Reworking a minibinder against a TIGR04076 family protein

This site on a TIGR04076 family protein from Oscillospiraceae posed a problem of mixed chemistry: a binder had to cover aromatic and aliphatic side chains while accommodating the serines and charged groups among them.

Target sequence: MGSIPTRSTKEREEVFFSEISSSFSTLILLQGGRPPMKKVRITVMKMARYEDLIASYENPIEHACDMQLGQVFVANGWEKPDGLCTSAWESMSPFVMALAHGGTDFYDGWMKNPASAMISCNDGFRPVSFLLEALDEDAD

Starting binder, 64 residues in three helices: MTEEEFLYRQAGRYESMSPRQKKALRLLFVLALQRYGFPELSEEQMTDENFRAFIKEFMREARR

Every structure here was modelled, and each effect on binding came from a computed assessment of the interface, with no experiment behind it.

Round 1. F29V changed a helix 2 residue lying against the target's Phe24, and L41Y a loop residue touching its Phe17. The pair scored level with the start and was not kept. Binder Tyr41 spread across target Phe16, Phe17 and Ile20, while position 29 lost steady contact, so gain and loss may have cancelled.

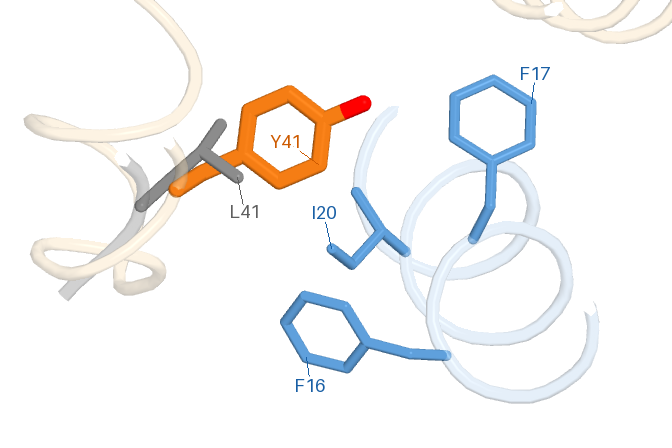
L41Y, with the old side chain gray, the new one orange, and target Phe16, Phe17 and Ile20 blue. Dashes in these pictures mark polar contacts in a single prediction; the description keeps to bonds found in a majority of the models.

Round 2. L27E replaced a helix 2 leucine resting on target Gly103 and Phe106, and A53R a helix 3 alanine beside target Glu14. The design underperformed the start in silico. It could not be placed reliably, so a penalty for burying glutamate is only a guess.

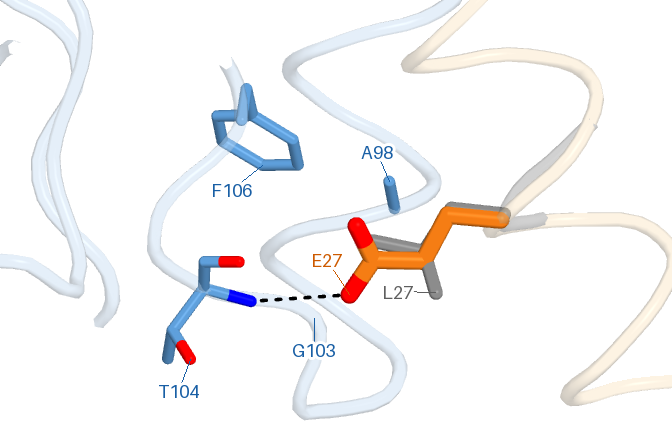
L27E with target Ala98, Gly103, Thr104 and Phe106.

Round 3. In helix 2, A32V and R35E altered residues touching target Phe24 and Pro35, respectively. The modelled interaction got much stronger, and both replacements were kept. Binder Val32 now also reached target His101, while Glu35 stayed on the proline. Fuller packing may have helped, as may removing a positive charge near target Arg34.

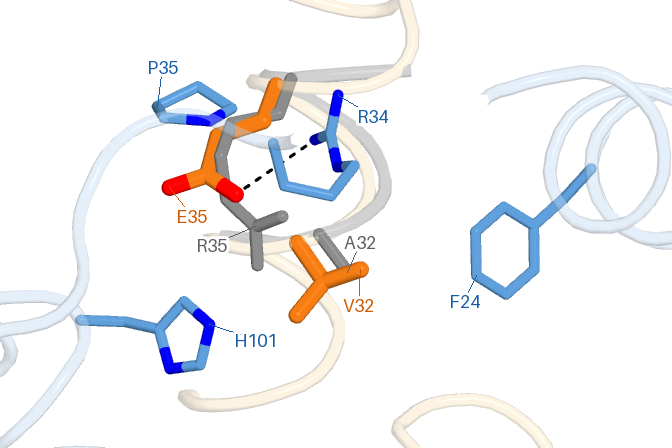
A32V and R35E with target Phe24, Arg34, Pro35 and His101.

Round 4. E43R changed a loop residue with no lasting target contact, and A53V the alanine beside target Glu14. This scored above the best design so far and took its place. Binder Arg43 hydrogen-bonded to the backbone of target Thr104 and Asp105, and binder Val53 added target Phe17 and Ser18. Either the polar anchor or the extra packing could account for the gain.

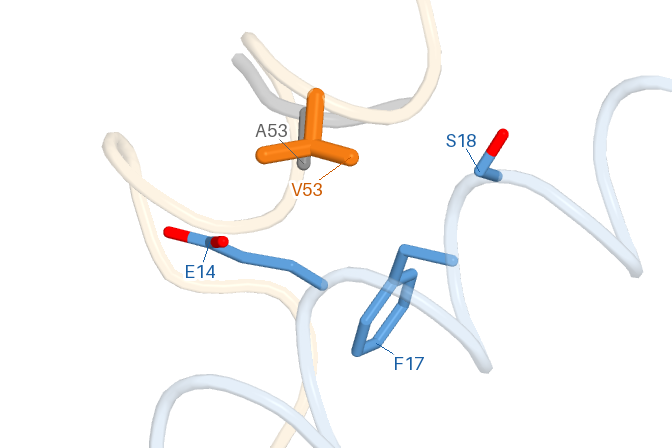
A53V with target Glu14, Phe17 and Ser18.

Round 5. E4D shortened a helix 1 residue on target Ile28, and F58L replaced a helix 3 ring against target Phe24 and Ser21. The result scored far below the best design so far. Both positions kept their partners, and binder Asp4 gained a salt bridge to target Arg34, but binder Leu7 left Phe24. The smaller leucine at 58 perhaps supported that hydrophobic cluster poorly.

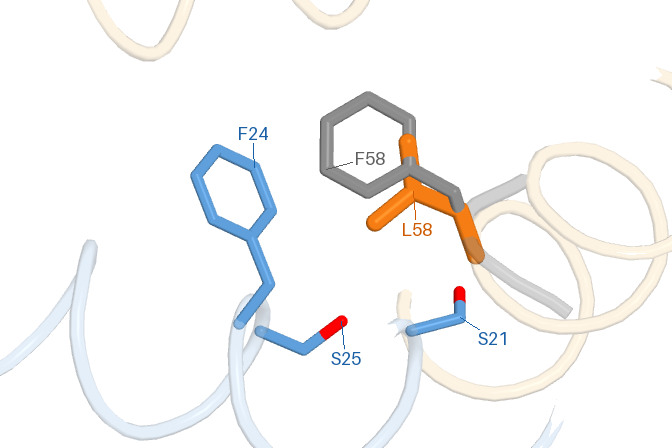
F58L with target Ser21, Phe24 and Ser25.

Round 6. R20M replaced a helix 2 arginine lying on target Tyr107 and Trp110, and Q45T a loop residue grazing target Phe17. The pair outperformed the best design so far in silico and was carried forward. Binder Met20 added target Phe95, while Thr45 stayed marginal. An uncharged, flexible chain plausibly suited this aromatic patch, although new salt bridges from binder Glu3 and Glu35 to target Arg34 may also have contributed.

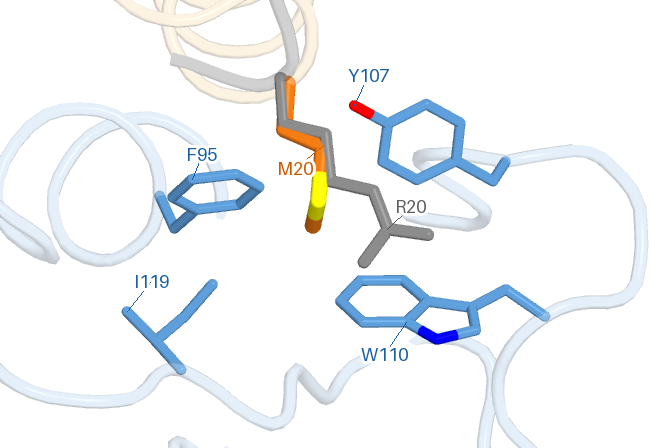
R20M with target Phe95, Tyr107, Trp110 and Ile119.

Round 7. E4R reversed a charge beside target Ile28, and L28I reshaped a helix 2 leucine nestled among target Trp78, Met97, Ala98 and His101. The modelled interaction weakened sharply. Binder Ile28 gained target Pro94 but lost Trp78 and His101, and binder Arg4 added target Leu29. Branching nearer the backbone may have spoiled the fit, or target Arg34 may have repelled the arginine.

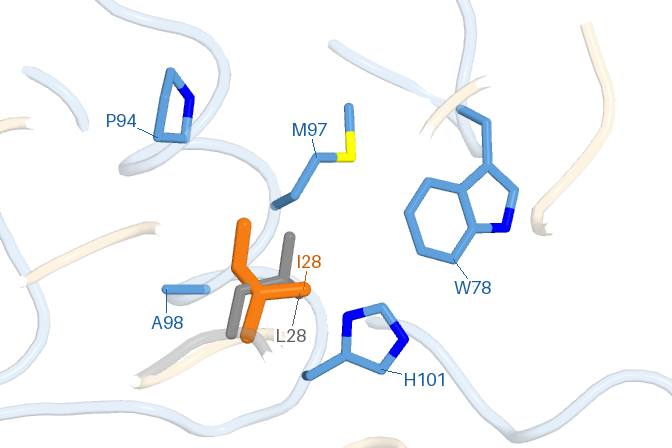
L28I with target Trp78, Pro94, Met97, Ala98 and His101.

Round 8. M1D changed the first residue, which shared a backbone hydrogen bond with target Glu79, and F58W enlarged the ring on target Phe24. Together they scored below the best design so far. Binder Asp1 lost that bond, possibly through charge repulsion. Binder Trp58 added target Ser25, but the binder's Leu7 again left Phe24, suggesting a cluster sensitive to shape.

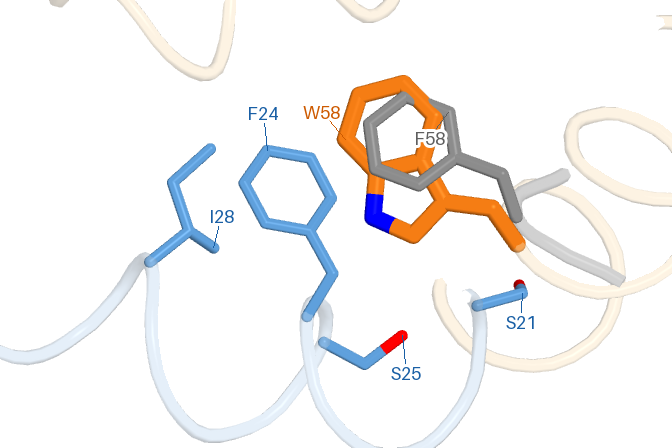
F58W with target Ser21, Phe24, Ser25 and Ile28.

Round 9. T2W enlarged a loop residue that brushed target Trp78, and V53E replaced the valine on target Glu14, Phe17 and Ser18. In silico, the variant underperformed. Binder Trp2 engaged target Trp78 and Glu79, but binder Glu53 retained only the like-charged Glu14. Repulsion and lost packing probably outweighed the new contacts.

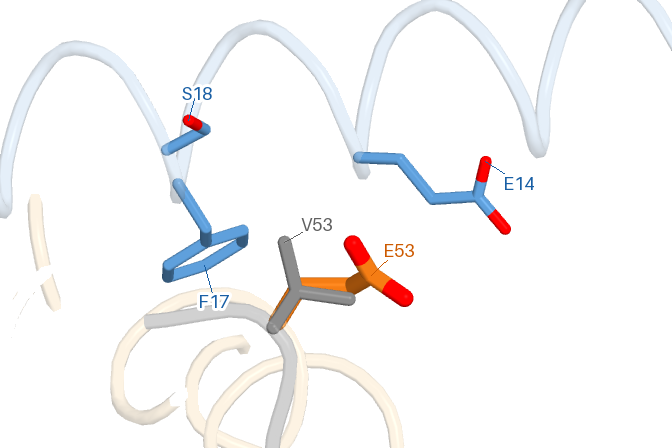
V53E with target Glu14, Phe17 and Ser18.

Round 10. M20V shortened the residue on target Phe95, Tyr107 and Trp110, and E57P replaced a helix 3 glutamate along target Ser18, Ser21 and Ser22. A much weaker modelled interaction followed. Binder Val20 missed Trp110, which both arginine and methionine had reached, and binder Pro57 kept only Ser21. Proline may also have strained the helix.

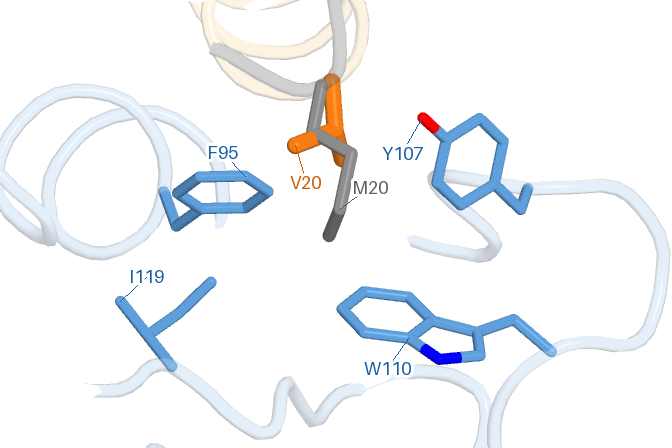
M20V with target Phe95, Tyr107, Trp110 and Ile119.

Round 11. E4L removed the charge beside target Ile28, and E57G the side chain along those three serines. This design scored below the best so far. Binder Leu4 added target Leu29, but binder Gly57 hardly met the target, and binder Glu3 lost its bridge to Arg34. Those losses, or glycine's poor helix propensity, could explain the drop.

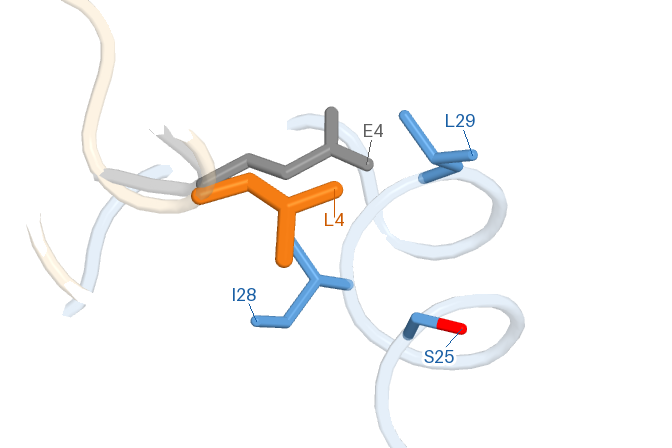
E4L with target Ser25, Ile28 and Leu29.

Round 12. Y36M replaced a helix 2 tyrosine on target Phe24, Leu27, Ile28 and Arg34, and F38Y a loop residue on target Ile20, Ser23 and Leu27. The modelled interaction was essentially unchanged, and neither was kept. Binder Met36 covered the same residues plus target Gln31, while binder Tyr38 traded Ser23 for target Phe16. Similar hydrophobic coverage apparently sufficed.

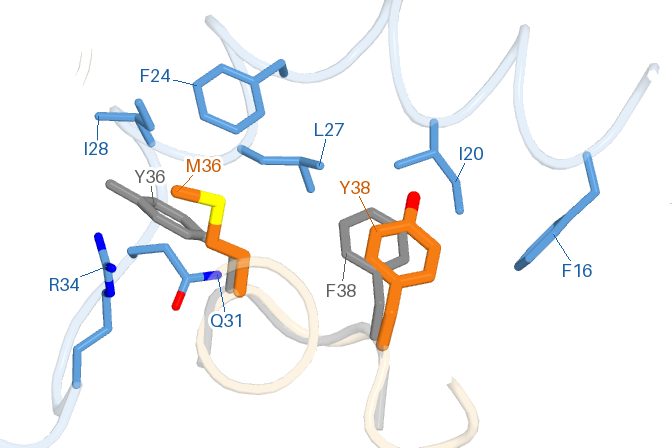
Y36M and F38Y with target Phe16, Ile20, Phe24, Leu27, Ile28, Gln31 and Arg34.

Round 13. F6Y added a hydroxyl to a helix 1 ring against target Trp78, Ser93 and Met97, and E61M changed a helix 3 residue on target Ser25. The pair scored about level with the best design so far, which stayed. Both kept their partners, and binder Tyr6 hydrogen-bonded to Ser93, perhaps only repaying the cost of taking its hydroxyl out of water.

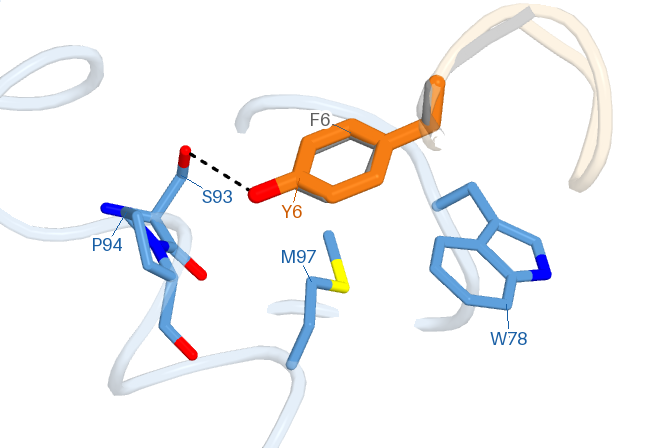
F6Y with target Trp78, Ser93, Pro94 and Met97.

Round 14. F6Y was tried at the same patch, now with E61V at the contact with target Ser25. Again the design roughly tied in silico and was not adopted. The tyrosine's hydrogen bonds returned and binder Val61 still touched Ser25, suggesting that position 61 was tolerant.

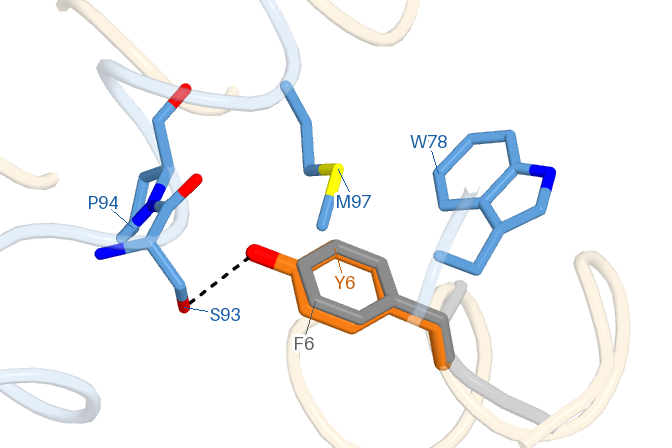
F6Y beside target Trp78, Ser93, Pro94 and Met97.

Round 15. Q21F replaced a helix 2 glutamine hydrogen-bonded to the backbone of target Glu90 and Ser91, and F54R a helix 3 ring on target Ile20, Ser21 and Phe24. The variant scored far below the best design so far. Its placement was too uncertain to read contacts from, but losing the amide and putting charge on a greasy surface were both plausible causes.

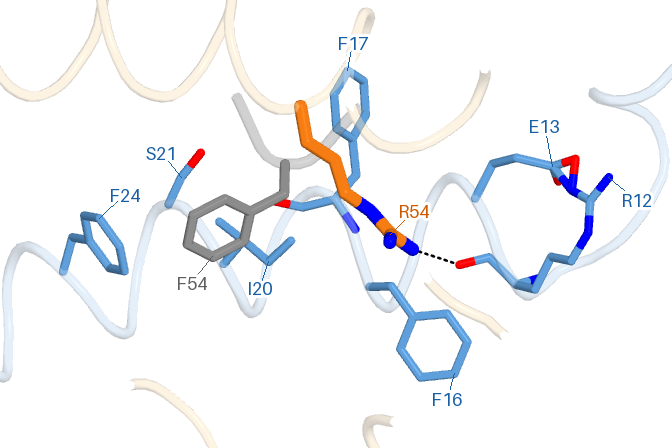
F54R with target residues including Phe17, Ile20, Ser21 and Phe24.

Round 16. In helix 1, F6I removed the ring on target Trp78, Ser93 and Met97, and R13E replaced an arginine hydrogen-bonded to the backbone of target Glu90. The design underperformed heavily in silico. Binder Ile6 lost Ser93, and binder Glu13 had no stable partner. Poorer packing and repulsion from Glu90 may both have mattered.

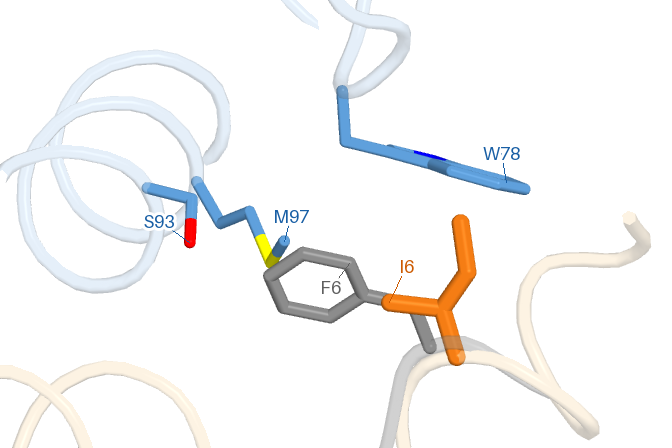
F6I with target Trp78, Ser93 and Met97.

Round 17. L7E replaced a helix 1 leucine touching target Phe24 and Trp78, and Q21N shortened the amide bonded to target Glu90 and Ser91. The modelled interaction became far weaker. No dependable arrangement emerged, so a buried carboxylate or an amide falling short of its partners remained conjecture.

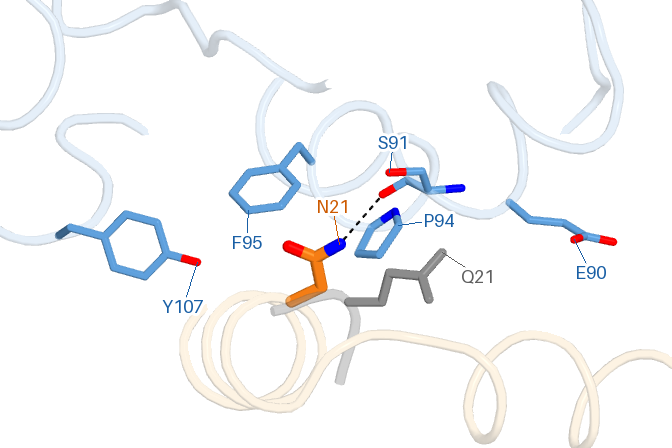
Q21N with target Glu90, Ser91, Pro94, Phe95 and Tyr107.

The best design overall came from round 6. It carried R20M, A32V, R35E, E43R, Q45T and A53V, and scored far above the start, with a confidently predicted interface.

Final sequence: MTEEEFLYRQAGRYESMSPMQKKALRLLFVLVLQEYGFPELSRETMTDENFRVFIKEFMREARR

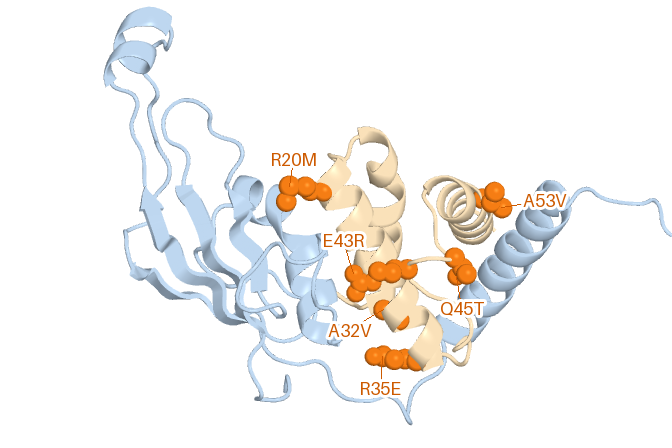
The final complex, with the target pale blue, the binder pale orange, and side chains that differ from the start as orange spheres.

Because replacements came in pairs, the preferences of single positions are inferences. The predictions favored a hydrophobic binder face over target Phe24, Trp78 and their neighbours: an aromatic ring at binder position 6, phenylalanine at 54 and 58, leucine at 7, 27 and 28, valine at 32 and 53, and methionine at 20 reaching target Trp110. Around it, they favored binder Arg13, Gln21 and Arg43 bonding to the target's backbone, Glu3 and Glu35 facing its Arg34, and Glu57 along its serines. Binder positions 36, 38 and 61 appeared more forgiving. The predictions argued against charges in the hydrophobic face, acids beside target Glu14 or Glu90, and proline or glycine at binder position 57.